The target was a neutral metalloproteinase from Rathayibacter, possibly a single domain of it: MRRTVVPPYLLVRIARLDDPAFSRAARAARRSLEQDEPFRRVRPGEPAPGPTAPRPSATATPSPRDRVEALQRTISDAQTTETLPGTPVRREGEPATGDVAVDEAYDGLGAMFAFLQQAYGRDSIDDEWLPLDATVHYGDDYDNAFWDGSRMVFGDGDGQVFRRFTVSPSVIGHELAHGVTEYTANLVYRGQSGALNESISDVFGALLEQFGAGQTADRASWLIGEGLFTDEVEGTALRSMIAPGTAYDDDVLGKDPQPGSMDDYVDTDDDNGGVHINSGIPNRAFAVAATTLGGNAWERAGQVWYDVLTGGVLTATADFTAFAGLTVAAAAARFGADSEVERAVRTGWSTVGVELPTGA

The starting design was a 79-residue minibinder: MDFLDIDLDEIMQGLSPEMEALFREKAEKGAAIQKKRLERELRQRGLADDPAARAELFEEYKPAFKHYLRILAAVWRSQ

Predicted structure:
Amino acid sequence: MRRTVVPPYLLVRIARLDDPAFSRAARAARRSLEQDEPFRRVRPGEPAPGPTAPRPSATATPSPRDRVEALQRTISDAQTTETLPGTPVRREGEPATGDVAVDEAYDGLGAMFAFLQQAYGRDSIDDEWLPLDATVHYGDDYDNAFWDGSRMVFGDGDGQVFRRFTVSPSVIGHELAHGVTEYTANLVYRGQSGALNESISDVFGALLEQFGAGQTADRASWLIGEGLFTDEVEGTALRSMIAPGTAYDDDVLGKDPQPGSMDDYVDTDDDNGGVHINSGIPNRAFAVAATTLGGNAWERAGQVWYDVLTGGVLTATADFTAFAGLTVAAAAARFGADSEVERAVRTGWSTVGVELPTGA
Amino acid sequence: MDFLDIDLDEIMQGLSPEMEALFREKAEKGAAIQKKRLERELRQRGLADDPAARAELFEEYKPAFKHYLRILAAVWRSQ
Repeated sequence: MRRTVVPPYLLVRIARLDDPAFSRAARAARRSLEQDEPFRRVRPGEPAPGPTAPRPSATATPSPRDRVEALQRTISDAQTTETLPGTPVRREGEPATGDVAVDEAYDGLGAMFAFLQQAYGRDSIDDEWLPLDATVHYGDDYDNAFWDGSRMVFGDGDGQVFRRFTVSPSVIGHELAHGVTEYTANLVYRGQSGALNESISDVFGALLEQFGAGQTADRASWLIGEGLFTDEVEGTALRSMIAPGTAYDDDVLGKDPQPGSMDDYVDTDDDNGGVHINSGIPNRAFAVAATTLGGNAWERAGQVWYDVLTGGVLTATADFTAFAGLTVAAAAARFGADSEVERAVRTGWSTVGVELPTGA
Repeated sequence: MDFLDIDLDEIMQGLSPEMEALFREKAEKGAAIQKKRLERELRQRGLADDPAARAELFEEYKPAFKHYLRILAAVWRSQ
């Protein structure tokens, strides 16, 4: 299954536009929904439906000659086709190509590698020096980006609603964090575990952006996909972590449907049981914890979330209560019982109405 | 150094026999992860060949792992 950053409900909204001024975007959104549809049903670890078979297994260890203990990037150009990986156009160490999508993807992969290693001591996505590959110019006006199990894939956007997806560090971080999740807890992509899967990607996407900009929690926008929309629409981002439901309210985009608390939890079969909708709840829990603490969000709140994701005890079917309990436990373990960090994490979850397990 | 030198039976009280088997599998996987984290930290400090530093980190990491397992068991009891 593709873990796409643009939710299906937004593409459906755009696909239904009758305004001739947005006819290109409406057609692009319809095509993008159709291109994504075969992959929405594929479970993690099952055969991908694509015609080319990338390296499929996260558990396979390549030969030593396939891995070096260093960042190794390859950017490929799909030339508007849906064929992966496309033609390699920039390899590790090569100079900028002048194609902004290629060079932005190259820099974004490098930024994520540096972030994981410097903040958390993690050696690439799999913690075993996985080479980082990306494909740009995928599809014709393709209104999404995704991790396919082996690489990051970027659409150019339709040019009316969406710009090219390589512009956004939070999009890049969101998708590469799906890779980290697949190699670790591998949260099932449905219902609450799926909303946690999405939220973890938004958390580390926002933290990548903050790390790259040197921003403290109180200076950060907490927006996912900031800068992704053209000037033709009034939306600011795909999602707001600090204020879910406020990223857009616009005649073209509609209204951001994300809840900010369990009181507004959405029970739906759409969007894999609402994974891009209810992710607003754990997103806000994190953003509240991080902004309560201040400083560099990746150092304390982010460390707690990283410990839970990668610690080996989070189950693939975890719900919000389970995850919340583990974040409190991780905060206590690393920063002390009744510490400022544990209290901030508890405040985050109470703010959004997620109850902790009995005895937590 | 054994991250599972703890009373797992006490932690798992109230779980079904089927859930206990799954919990032990998860605990073994988590213990392997803790060992990898400990070894990485020692290497980053330049202390990979220092038994005292290893023992000190183990005494820091083990109680944290036990606490994670207690919370995991509490969650599974509520399901």

The site combined helical target residues, including D307, T310, G311, A322, L326, A329 and A333, with loops carrying G121, D123, D127, G312 to T315 and P357 to A360. Binder helix 2 offered mostly polar side chains to the aspartates and exposed backbone, while helix 3 covered a largely nonpolar patch. Residues numbered up to 79 belong to the binder, and higher numbers to the target. All structures and binding effects described here were predicted by computation, not measured.

## Step 1: positions 36, 37 and 69

With K36->R, R37->E and L69->F, the design was less likely to bind, by the model. K36 had formed a salt bridge with target D127, R37 had hydrogen-bonded to T310 and the D307 backbone, and L69 had grazed V313. None of the new residues held a steady contact, and the binder shifted. Placing glutamate near D307 may have caused repulsion, though that replacement was not tested alone.

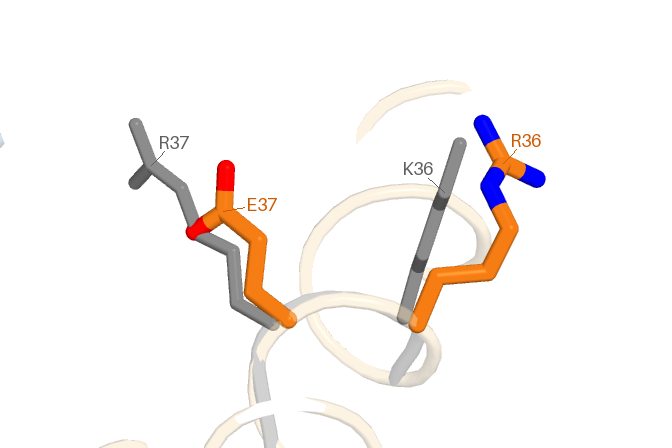
R37->E and K36->R, with the old binder overlaid on the new pose, old side chains gray and new ones orange; target residues, blue in other close-ups, are too distant to appear. Only one of the repeated predictions is pictured each time, with dashes for its possible hydrogen bonds; the text goes by what most predictions agree on, which may be fewer bonds.

## Step 2: positions 44, 67 and 68

Together, Q44->R, H67->Y and Y68->N were computed to be highly unfavorable. Q44 had brushed target G121, H67 had rested on A329, and Y68 had covered V313, A329 and A330. The model could not place the variant reliably. Asparagine seems a poor partner for that nonpolar surface, but any of the replacements could have contributed.

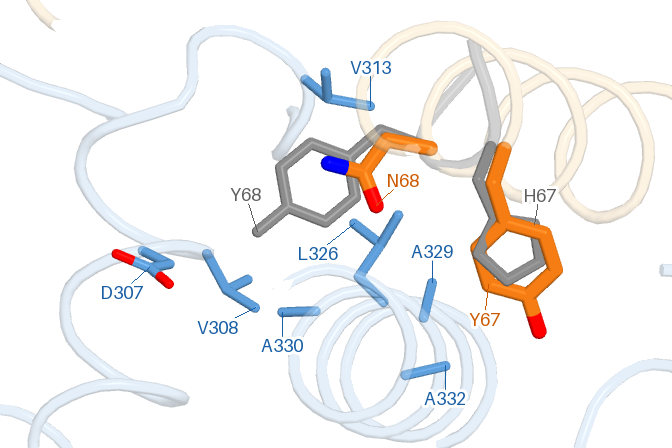
Y68->N and H67->Y near target V313, L326, A329 and A330.

## Step 3: position 26

K26->R made binding less likely, by the model. The lysine had hydrogen-bonded to the backbone of target L314 and lain against T315, whereas the arginine variant had no dependable pose. Since the charge was preserved, the loop probably suited lysine's compact amino group better than a broad guanidinium.

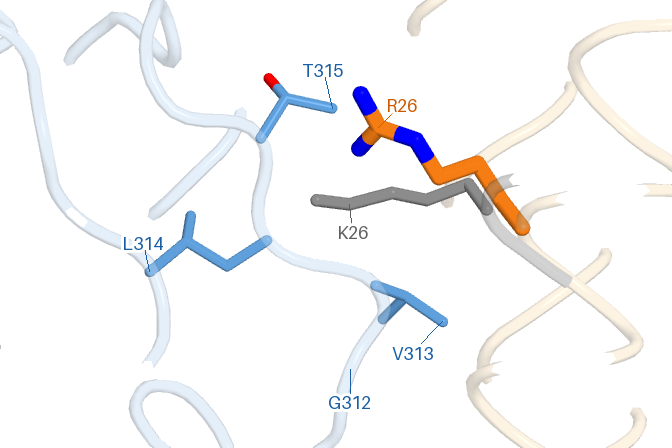
K26->R beside target G312, V313, L314 and T315.

## Step 4: position 37

R37->N was computed to be unfavorable, and the binder's placement became uncertain. Arginine had reached both target T310 and the D307 backbone. Asparagine can also donate hydrogen bonds, but it is short and neutral, so lost reach or lost positive charge could explain the result.

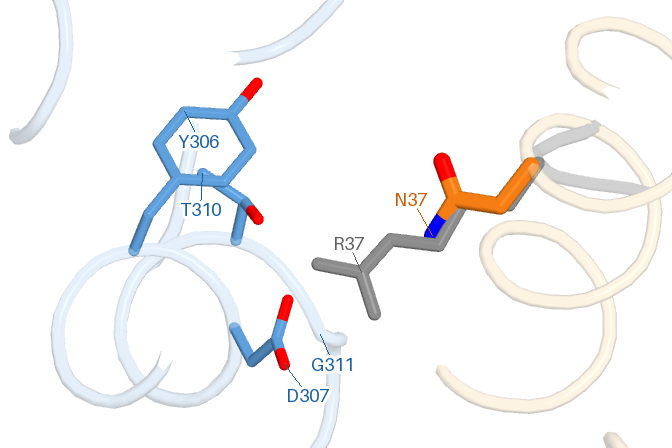
R37->N, overlaid on the earlier pose, near target D307, T310 and G311.

## Step 5: positions 33, 44 and 68

A variant carrying I33->V, Q44->R and Y68->N was much less likely to bind, by the model. I33 had lain against target G311, which the shorter valine might reach less easily, but no trustworthy pose emerged to show this. Q44->R and Y68->N had also appeared together in step 2, casting suspicion on the pair without separating them.

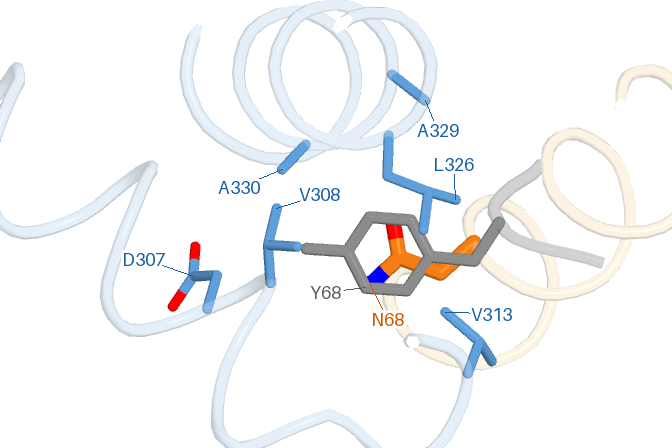
Y68->N facing target V313, L326, A329 and A330.

## Step 6: position 75

For V75->Q, the computed effect was unfavorable. Valine had nestled against target A322 and P357, and with glutamine the model settled on no clear arrangement. Those nonpolar side chains offer an amide no hydrogen bonds, which suggests that a compact hydrophobic residue fitted better.

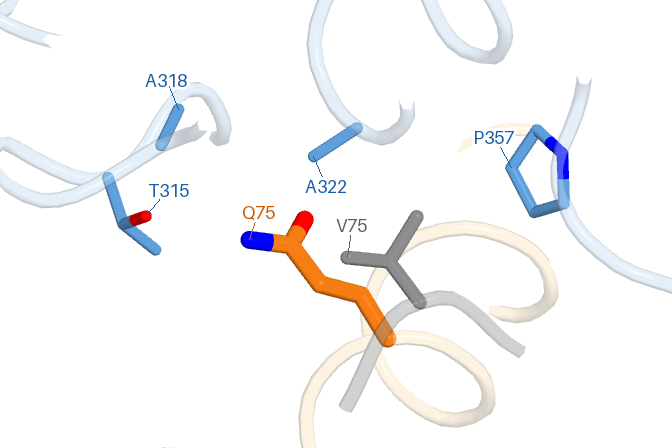
V75->Q near target A322 and P357.

## Step 7: positions 40, 64 and 68

Combining R40->Y, A64->I and Y68->H proved strongly unfavorable in the computation, leaving the pose unresolved. R40 had formed salt bridges with target D123 and D127 and hydrogen-bonded to the G121 backbone. Tyrosine lacks the charge for such bridges. Isoleucine also added bulk where A64 met target A333, and histidine put a more polar ring at 68, so the cause remained open.

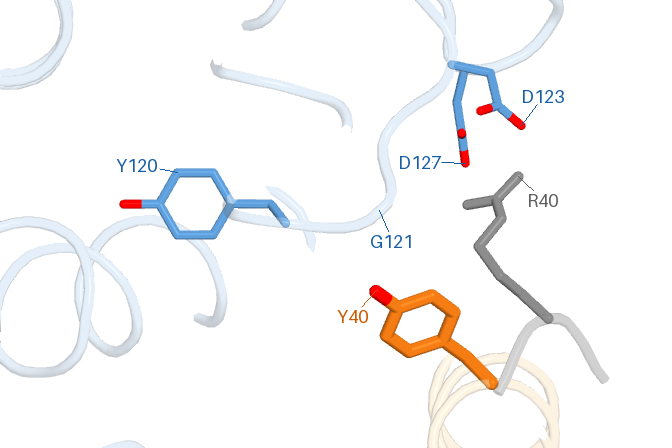
R40->Y beside target G121, D123 and D127.

## Step 8: position 71

I71->A left the modelled likelihood of binding about the same, and the starting design remained the running best. Isoleucine had packed against target G325, L326, A329 and A360, while alanine only skimmed G325, L326 and A329. Evidently a well-connected side chain can be trimmed at little predicted cost, although the contacts did not explain why.

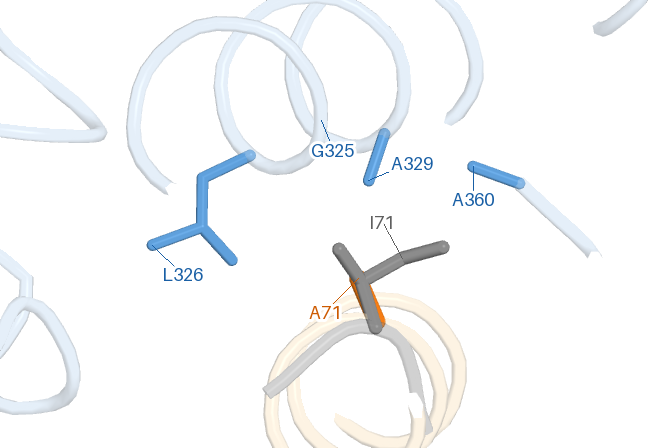
I71->A opposite target G325, L326, A329 and A360.

## Step 9: positions 67, 71 and 79

By the model, H67->Y, I71->Y and Q79->H made the design far less likely to bind. H67 and I71 had both met the target helix at A329, and Q79 had only grazed D319. Neighboring tyrosines may have crowded that surface, but without a reliable pose this remained a guess.

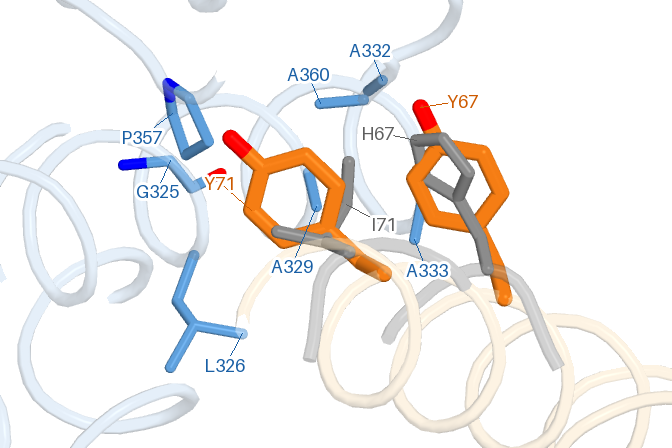
I71->Y and H67->Y along target G325, L326, A329 and A333.

## Step 10: positions 36, 40 and 44

The set K36->V, R40->K and Q44->N was computed to be unfavorable and gave no convincing placement. Valine removed the charge with which K36 had paired with target D127. Lysine kept the charge at 40, and asparagine shortened a side chain that had scarcely met G121. Weaker attraction to the acidic loop was a plausible cause, though not an isolated one.

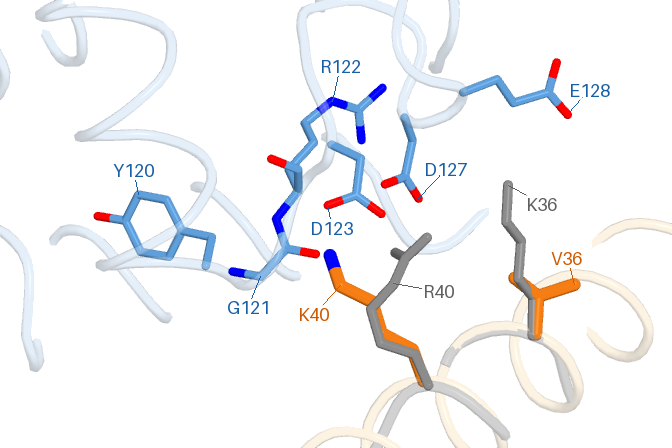
R40->K and K36->V, overlaid on the earlier pose, near target G121, D123 and D127.

## Step 11: position 68

With Y68->A alone, the design was far more likely to bind, by the model, and became the running best. Tyrosine had spanned target V313, A329 and A330, whereas alanine touched only V313. On helix 2, K26 gained a hydrogen bond to the target G312 backbone, and I33 gained contact with G312.

The ring may have kept the binder from seating well. Asparagine and histidine are also smaller than tyrosine, but they are polar and had come with other replacements. Alanine offered small size, a nonpolar surface and a strong preference for helices.

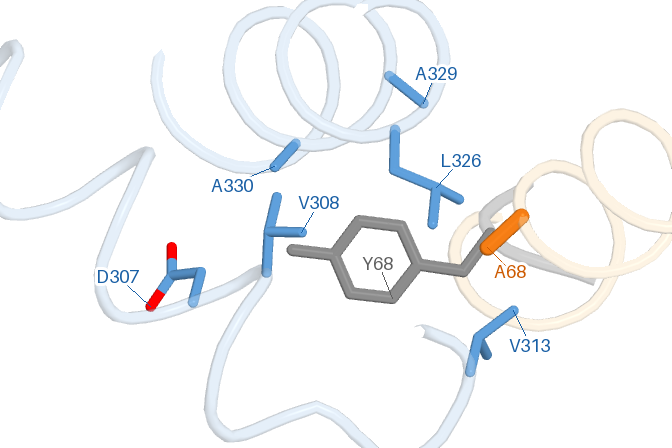
Y68->A facing target V313, L326, A329 and A330.

## Step 12: position 44

Q44->N was computed to be roughly neutral and was not kept. Glutamine had made only glancing contact with target G121, and asparagine made no lasting contact, so there was apparently little to lose.

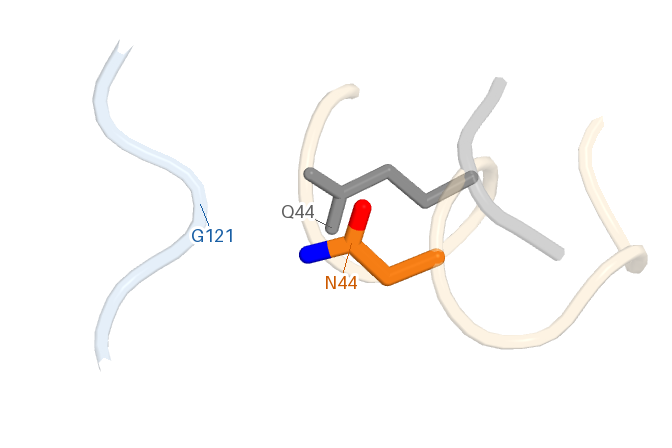
Q44->N beside target G121.

## Step 13: positions 26, 34 and 71

Binding became much less likely, by the model, after K26->H, Q34->H and I71->N. K26 had hydrogen-bonded to the target backbone at G312 and L314, Q34 had done so at G311, and I71 had lain on G325, L326 and A360. The variant's pose was uncertain. Histidines might not reach the same backbone atoms, and asparagine brought polarity to a nonpolar patch.

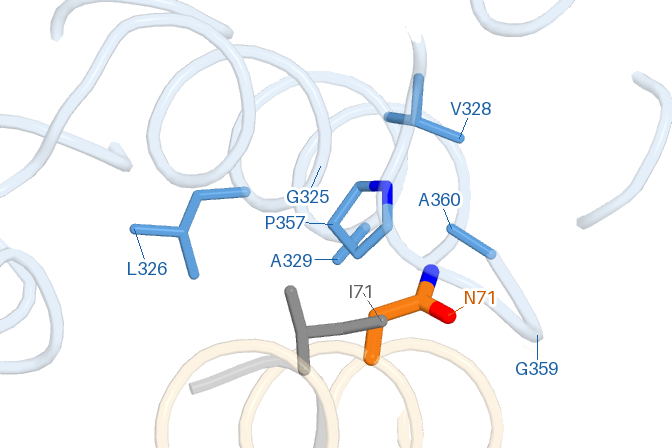
I71->N near target G325, L326, A329 and A360.

## Step 14: positions 30, 40 and 60

G30->A, R40->K and E60->K were together computed to be favorable, and all were carried into the new running best. G30 had barely reached target G311 and G312, while alanine packed against G312 and V313. K40 retained the salt bridges to D123 and D127, gave up arginine's hydrogen bond to G121, and both lay against D127 and bonded to its backbone. Q44 now bonded to the G121 backbone, and R37 lost a salt bridge to D307. Neither residue at 60 contacted the target steadily.

The added methyl at 30 may have filled a gap and steadied helix 2, but no single replacement could be credited. R40->K had also been part of the unfavorable step 10, so its own effect was unknown.

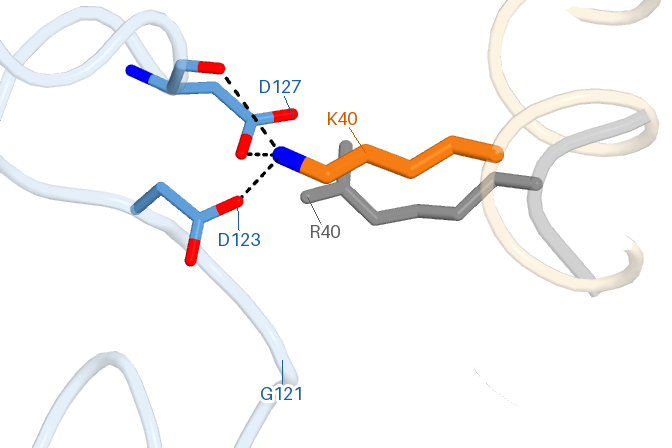
R40->K with target G121, D123 and D127.

## Step 15: position 74

A74->S made essentially no difference to predicted binding, so the running best stood. Alanine had lightly touched target T358. Serine hydrogen-bonded to its backbone, and R37 regained the salt bridge to D307. Such polar contacts may only repay the cost of displacing water.

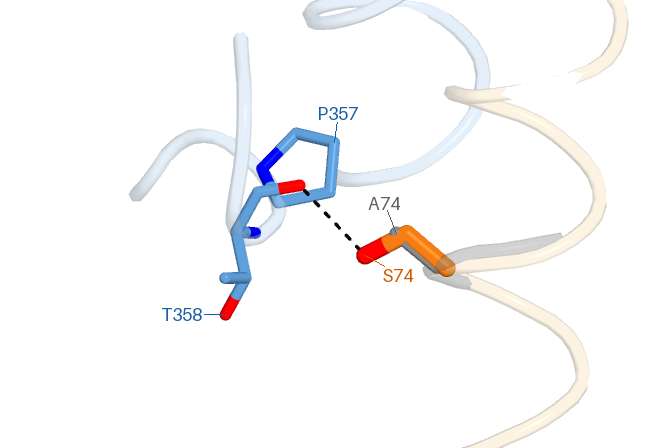
A74->S next to target P357 and T358.

## Step 16: positions 40, 68 and 74

The computation found K40->N, A68->E and A74->F highly unfavorable as a group. N40 lost lysine's hold on target D123 and D127, although K36 picked up a salt bridge to D127. E68 touched L326 as well as V313, and F74 packed against P357 and T358, but A30 lost contact with V313. Losing the charge at 40 and placing a carboxylate against nonpolar side chains plausibly outweighed the extra packing.

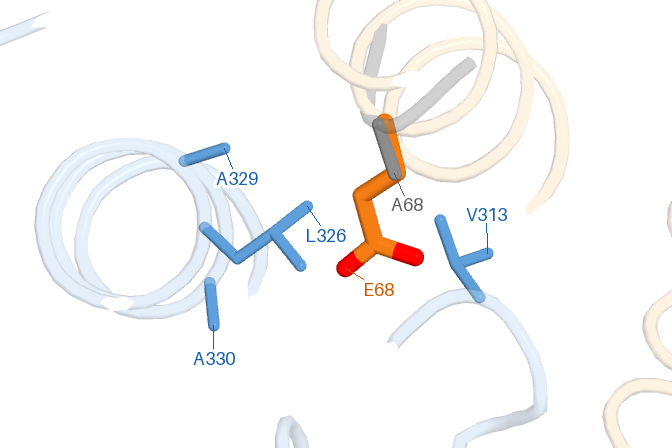
A68->E facing target V313, L326, A329 and A330.

## Step 17: positions 26, 34 and 71

K26->Q, Q34->F and I71->S left the design far less likely to bind, by the model. Q26 kept the hydrogen bond to target G312 but lost the one to L314. F34, whose side chain cannot donate a hydrogen bond, lost the link to G311, and S71 merely brushed L326 and A329. Since alanine had been tolerated at 71, the missing backbone bonds seemed likelier causes than reduced size there, though serine's polarity may also have mattered.

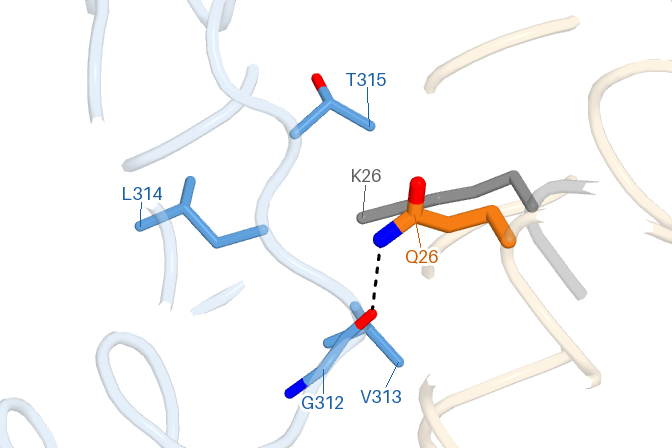
K26->Q beside target G312, V313, L314 and T315.

## What the target wants

The best design overall came from step 14 and carried G30->A, R40->K, E60->K and Y68->A. By the model, it was far more likely to bind than the start, and its interface was predicted with confidence.

Its sequence was: MDFLDIDLDEIMQGLSPEMEALFREKAEKAAAIQKKRLEKELRQRGLADDPAARAELFEKYKPAFKHALRILAAVWRSQ

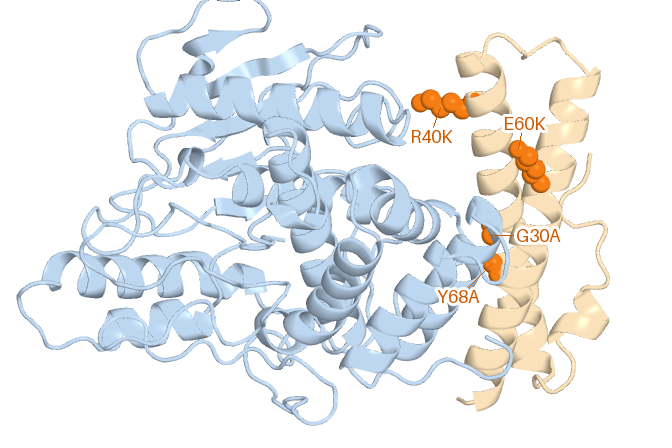
The final complex, with the target pale blue, the binder pale orange and side chains that differ from the start as orange spheres.

The predictions favored a close fit around the target's G311 to T315 stretch. Binder K26 and Q34 supplied hydrogen bonds to its backbone, while A30, I33, F65, A68, L69, L72 and W76 packed around it. The clearest preferences were for lysine over arginine at 26 and for small, nonpolar alanine over tyrosine at 68.

On either side, the model favored a positive residue at 40 facing target D123 and D127, and compact, nonpolar valine at 75 against A322 and P357. Arginine was preferred at 37, despite having no steady contact in the final pose. Position 71 accepted isoleucine or alanine, and 44 and 74 tolerated conservative changes.

The predictions argued against a polar amide at 75 and, less firmly because those replacements came in groups, against polar or charged residues at 68 and 71, tyrosine at 67 or 71, and loss of the charge at 40.